Engineer: How can a nanobody grip a site that mixes greasy side chains, charged arginines and a strand's polar backbone? The target is a DUF2922 domain-containing protein from Thermosyntropha.

Target: MAIERTLVMEFKTEGDKTQRIRVSGAREDLEAAEVNAVMNSIVSKNIFLTSSGDITAKASAYIIAREITEIPLS

Starting nanobody: QVQLQESGGGLVQPGGSLRLSCAASGLSVYLVYASWYRQAPGKERELVATTERYSGTAQYADSVKGRFTISRDNAKNTVSLQMNSLKPEDTAVYYCNLFYDSEDVGDMYWGQGTQVTVSS

Here is the predicted structure of the unmutated complex.
Amino acid sequence: MAIERTLVMEFKTEGDKTQRIRVSGAREDLEAAEVNAVMNSIVSKNIFLTSSGDITAKASAYIIAREITEIPLS
Amino acid sequence: QVQLQESGGGLVQPGGSLRLSCAASGLSVYLVYASWYRQAPGKERELVATTERYSGTAQYADSVKGRFTISRDNAKNTVSLQMNSLKPEDTAVYYCNLFYDSEDVGDMYWGQGTQVTVSS
């Protein structure tokens, strides 16, 4: 039994479109400052050429937490 | 499942060299943006080097330009960072970062980090 955490970072791109970046295995104690720093670096360095254009701004970030409880089979 | 394993960190004298390696499984390093970040104690994680997908070009932080070289080996499925002329300011935990971009949604993966210490 485990809780799987996925960090989802959403960015605005040129033309007011959105790019999502998912990070699987996010730590339970992940802090907002850590997420903001990475997102700021992605925006300021502008290193990803997406199909929707350059990443221009942060839009949002959130954690999706999923719990899987296995049911034993015999 | 994607797994990243960094190696090559250690203690080195100023002016020395180190080569970091990031071995990937479950994902081709040819298909991703490959990057190295570093984080010194008390500081935010910062981008050091990145390279475009396929055989794309590399970009570097100003503080390392001319001293560090990012490369990938598609046959071994690894990404490397050659670090020359190391300075005490380069002391940090170095993290491998791979970004697999697709339409609207991409997946990003981080290694656990490898310590680099530059001290006399």

Analyst: All structures and binding effects here are computed, not measured. With each chain numbered sequentially, the binder's CDR3 loop pairs with the backbone of target Arg20 and Arg22, while binder Tyr33, Phe99 and Met108 surround target Phe48.

Engineer: What does Asp101→Gln/Ser102→Glu do in CDR3?

Analyst: It is predicted to improve binding and becomes the current lead. Asp101 only grazes target Gln19, whereas the longer Gln101 hydrogen-bonds to it, a plausible source of the gain. Position 102 stays peripheral.

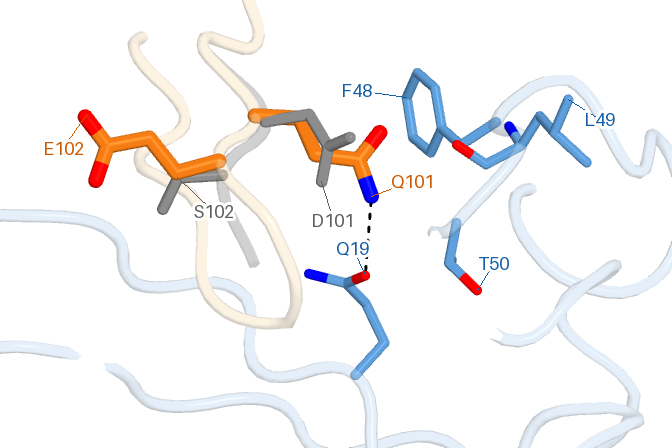
Asp101→Gln/Ser102→Glu, with old side chains gray, new ones orange, and target Gln19, Phe48, Leu49 and Thr50 blue. These views use one predicted model apiece and draw its polar contacts as dashes; the discussion ignores those that don't recur across predictions.

Engineer: And Tyr33→Asn/Gln101→Asp?

Analyst: It scores far below the current lead. No reliable complex emerges, but Tyr33 in CDR1 normally rests against target Phe48 and hydrogen-bonds to the Leu49 backbone. Asparagine may be too short for both, and the reversion probably sacrifices the bond to target Gln19.

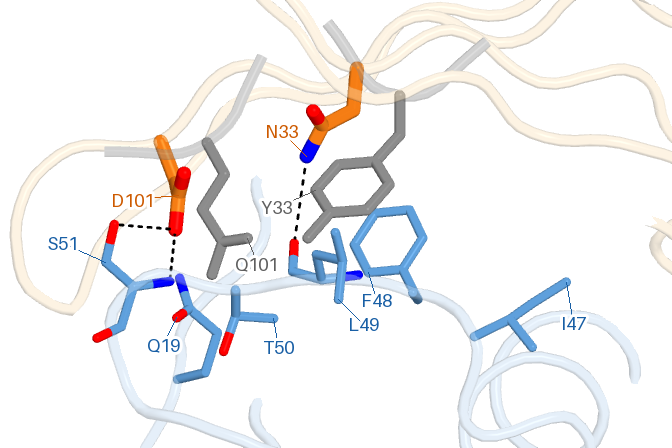
Tyr33→Asn/Gln101→Asp near target Gln19, Phe48 and Leu49.

Engineer: What about Tyr33→His/Gln101→Asp?

Analyst: This is a much poorer predicted binder, with an uncertain placement. Histidine keeps a ring but lacks tyrosine's reach, although the reversion at 101 may share the blame.

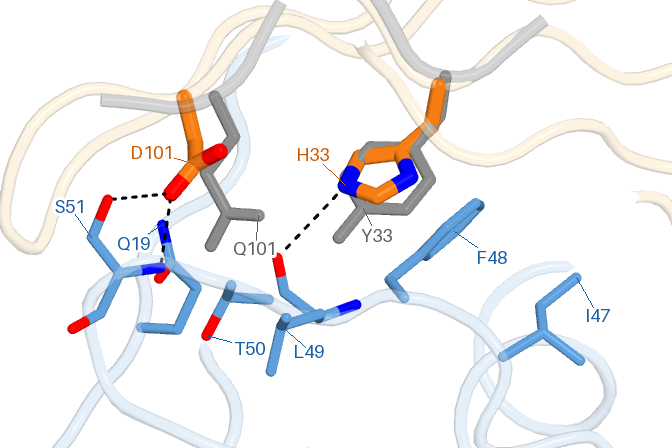
Tyr33→His/Gln101→Asp beside target Gln19, Phe48 and Leu49.

Engineer: How does Phe99→Tyr/Gly106→Phe fare?

Analyst: It is computed to be strongly unfavorable, with no dependable pose. In the current lead, Phe99 touches target Ile21 and Phe48, and Gly106 pairs with the target backbone at Arg20 and Arg22. A bulky ring could obstruct that pairing, and the added hydroxyl may suit greasy neighbors poorly.

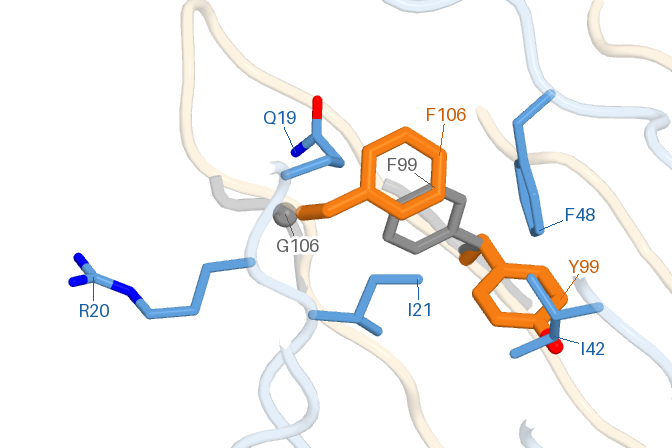
Phe99→Tyr/Gly106→Phe with target Arg20, Ile21 and Phe48.

Engineer: The next round is Tyr33→Trp/Glu103→Leu/Asp104→Thr.

Analyst: It is predicted to impair binding greatly. Trp33 contacts target Phe48 and Leu49 but loses tyrosine's hydrogen bond, a possible cause. Thr104 retains the backbone bonds to target Gln19 and Arg20, and Leu103 even adds one to target Ser51.

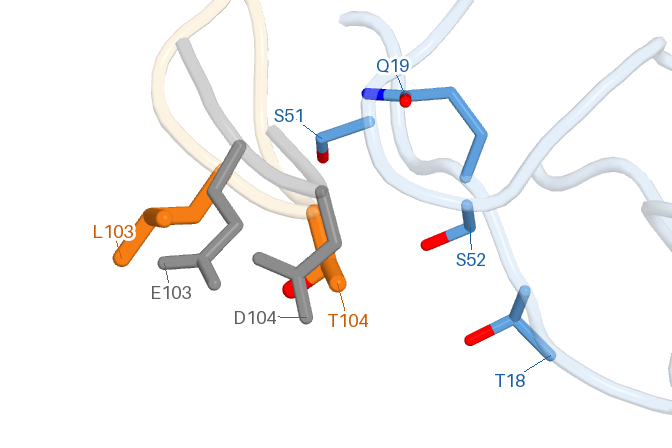
Glu103→Leu/Asp104→Thr near target Gln19 and Ser51.

Engineer: And Tyr33→His/Gln101→Glu?

Analyst: That scores far below the current lead and cannot be placed reliably. Histidine may miss the target Leu49 backbone, while glutamate matches glutamine's length but cannot donate a hydrogen bond to target Gln19.

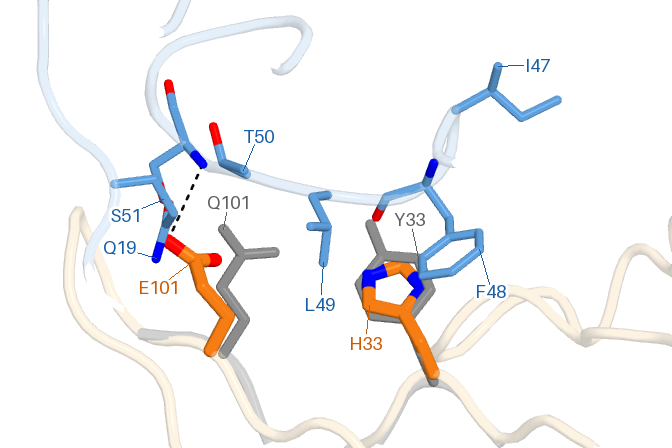
Tyr33→His/Gln101→Glu beside target Gln19, Phe48 and Leu49.

Engineer: What follows from Phe99→His/Asp107→Tyr?

Analyst: The pair is predicted to be deleterious. His99 still meets target Ile21 and Phe48 but is more polar. Tyr107 trades a salt bridge with target Arg22 for packing, and binder Asp104 loses its backbone bond to target Arg20. Any of these could contribute.

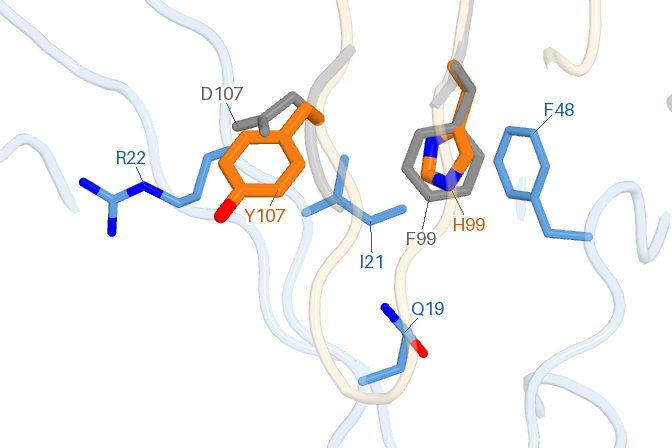
Phe99→His/Asp107→Tyr with target Ile21, Arg22 and Phe48.

Engineer: How about Phe99→Gln/Asp104→Thr/Met108→Ile?

Analyst: It is a far poorer predicted binder, with no trustworthy geometry. Binder Met108 ordinarily lies against target Ile21, Val23 and Phe48 while bonding to the Arg22 backbone. Branching there, or polar glutamine at 99, might disturb this hydrophobic cluster.

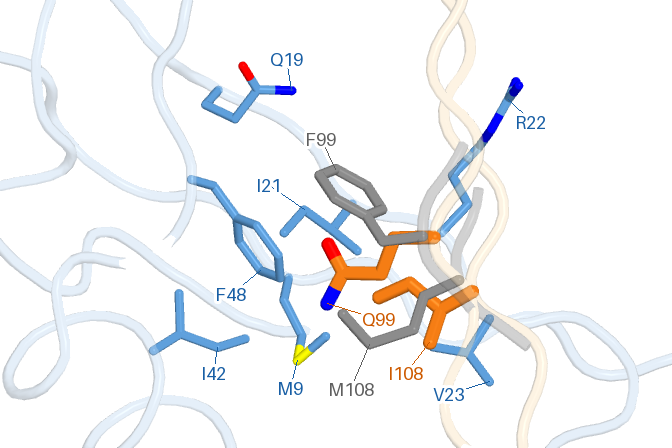
Phe99→Gln/Met108→Ile, laid onto the earlier design's pose, with target Ile21, Val23 and Phe48.

Engineer: And Tyr33→Val/Tyr109→Phe?

Analyst: It is computed to be unfavorable. Val33 still touches target Phe48 but cannot hydrogen-bond to Leu49. That seems the likelier cause, since either ring at 109 merely brushes target Ser24.

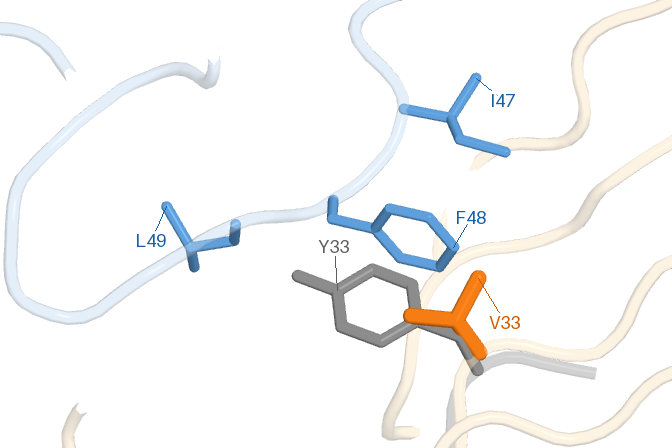
Tyr33→Val near target Ile47, Phe48 and Leu49.

Engineer: What does Glu103→Asp/Gly106→Ala do?

Analyst: It is predicted to impair binding severely, leaving the pose unresolved. Glu103 hardly engages the target, whereas Gly106 sits within the backbone pairing, suggesting that even a methyl group is unwelcome there.

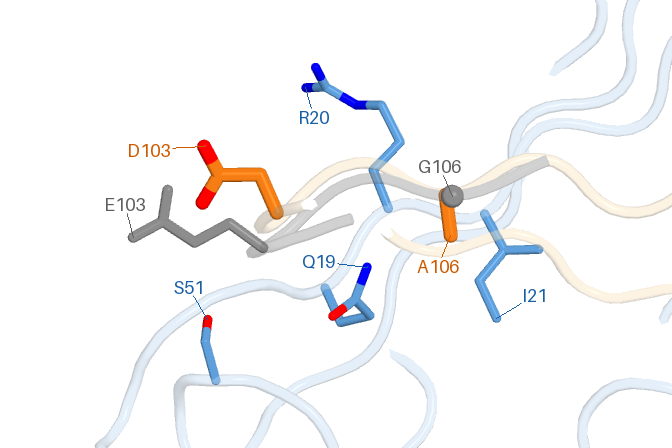
Glu103→Asp/Gly106→Ala with target Gln19, Arg20 and Ile21.

Engineer: Next comes Ser28→Pro/Phe99→Ile/Glu103→Asp.

Analyst: This scores above the current lead and replaces it. Ile99 keeps target Phe48 but leaves Ile21, while positions 28 and 103 make little or no contact. Binder Tyr33 gains target Ile47, binder Leu47 shifts from target Ile47 to Ser41, and binder Tyr60 gains a backbone hydrogen bond with target Lys45, though binder Met108 leaves Phe48. A smaller residue at 99 may let the surfaces settle differently. Asp103's presence here also points to Ala106 as the previous round's problem.

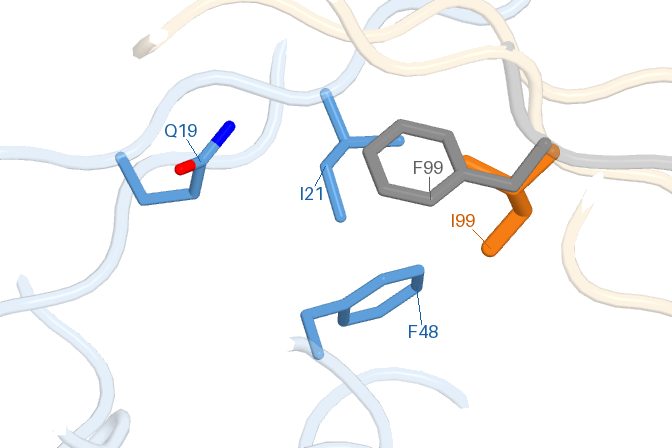
Phe99→Ile beside target Gln19, Ile21 and Phe48.

Engineer: And Tyr33→Ser/Ile99→Leu?

Analyst: The result is a poorer predicted binder. Leu99 regains target Ile21, but Ser33 keeps only target Phe48, losing Ile47 and the Leu49 bond. Binder Tyr60 also loses its bond. Serine is probably too small to replace the phenol.

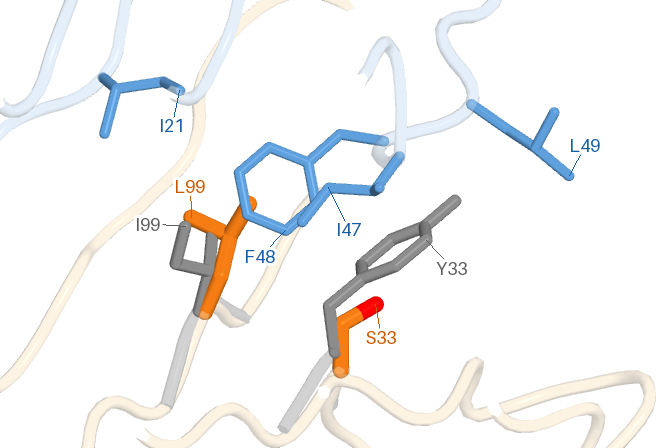
Tyr33→Ser/Ile99→Leu with target Ile21, Ile47, Phe48 and Leu49.

Engineer: What about Tyr33→Lys/Asp104→Ser/Gly106→Thr?

Analyst: It is predicted to be highly deleterious, and no credible pose results. Lysine replaces the ring beside target Ile47 and Phe48 with a charged chain, and threonine may crowd the backbone pairing. Their effects cannot be separated from serine's.

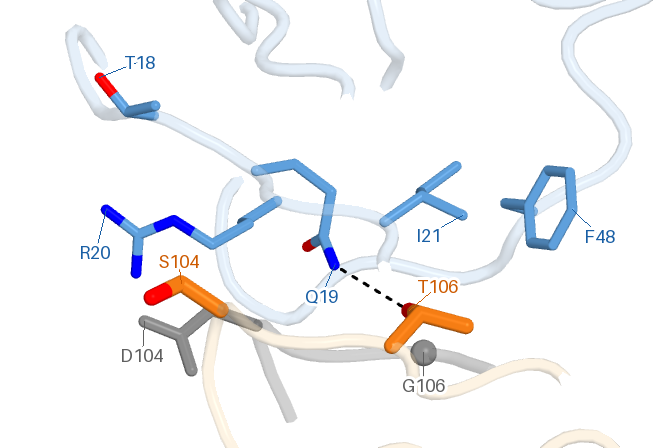
Asp104→Ser/Gly106→Thr near target Gln19, Arg20 and Ile21.

Engineer: How does Ile99→Phe/Val105→Ile compare?

Analyst: It scores below the current lead. Ile105 touches target Arg20 as well as Arg22, and Phe99 recovers target Ile21. However, binder Tyr60 loses target Lys45 and binder Leu47 leaves target Ser41, suggesting that phenylalanine reverses the earlier settling.

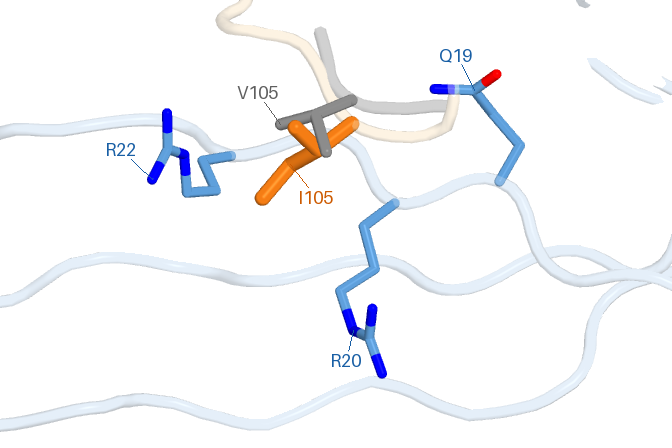
Val105→Ile beside target Gln19, Arg20 and Arg22.

Engineer: And Tyr33→Trp/Thr50→Arg?

Analyst: These mutations are computed to be unfavorable. Arg50 in CDR2 touches target Ile47, as threonine does. Trp33 covers target Ile47, Phe48 and Leu49, but apparently that cannot offset the lost hydrogen bonds from binder positions 33 and 60.

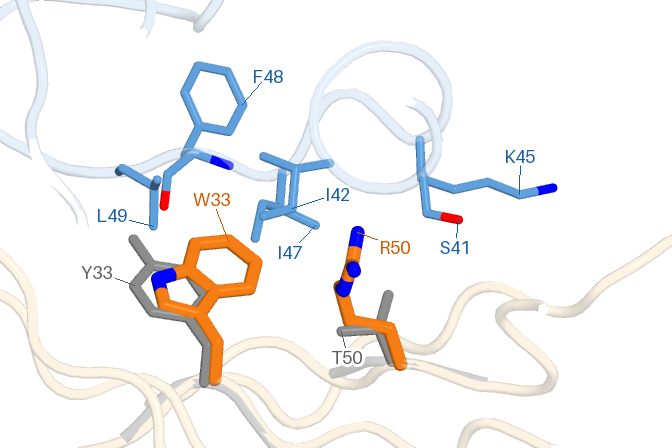
Tyr33→Trp/Thr50→Arg with target Lys45, Ile47, Phe48 and Leu49.

Engineer: What happens with Glu52→Gln/Ile99→Thr?

Analyst: It is predicted to be beneficial and becomes the current lead. In CDR2, Gln52 rests against target Leu49, where glutamate has no lasting contact. Thr99, branched like isoleucine but smaller, meets target Ile21 as well as Phe48. Either the removed charge or the compact fit could help.

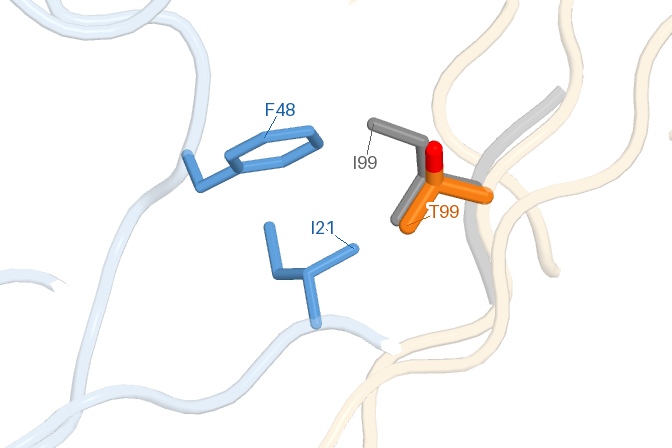
Ile99→Thr near target Ile21 and Phe48.

Engineer: And Gln52→Val/Thr99→Trp?

Analyst: It scores far below the current lead. Val52 loses target Leu49. Trp99 adds target Gln19 to its neighbors, but binder Tyr33 leaves target Ile47, so the large ring may wedge the surfaces apart.

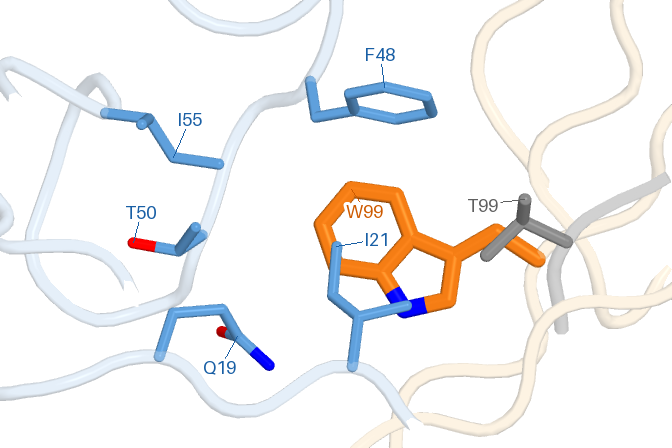
Thr99→Trp with target Gln19, Ile21 and Phe48.

Engineer: Which design is best overall?

Analyst: The one carrying Ser28→Pro/Glu52→Gln/Phe99→Thr/Asp101→Gln/Ser102→Glu/Glu103→Asp. It is a far better predicted binder than the start, and its interface is modelled with moderate confidence.

Final sequence: QVQLQESGGGLVQPGGSLRLSCAASGLPVYLVYASWYRQAPGKERELVATTQRYSGTAQYADSVKGRFTISRDNAKNTVSLQMNSLKPEDTAVYYCNLTYQEDDVGDMYWGQGTQVTVSS

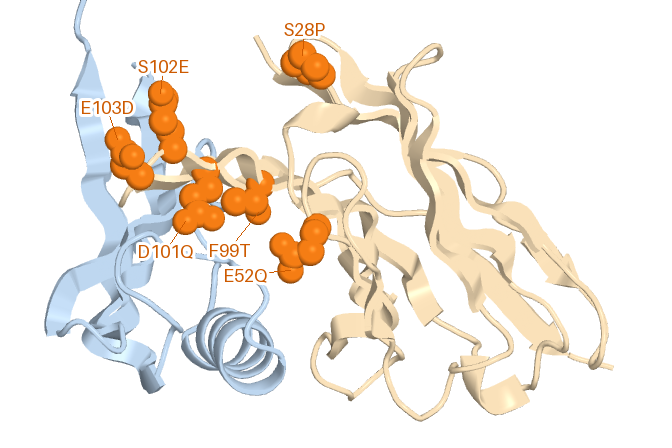
The final complex, with the target pale blue, the binder pale orange and mutated side chains as orange spheres.

Engineer: What does this target want from a binder?

Analyst: The predictions favor a CDR3 that pairs with the target strand through Asp104, Gly106 and Met108, with an acid at 107 facing target Arg22 and Met108 covering target Met9, Ile21 and Val23. Around target Phe48 and Leu49, they favor binder Tyr33, supplying both ring and hydroxyl, and a compact, beta-branched threonine or isoleucine at 99. Neutral glutamines at 52 and 101 reach target Leu49 and Gln19, respectively.

Because every round combines mutations, these preferences are inferences. They argue against replacing Tyr33, placing a large ring at 99, or adding a side chain at 106.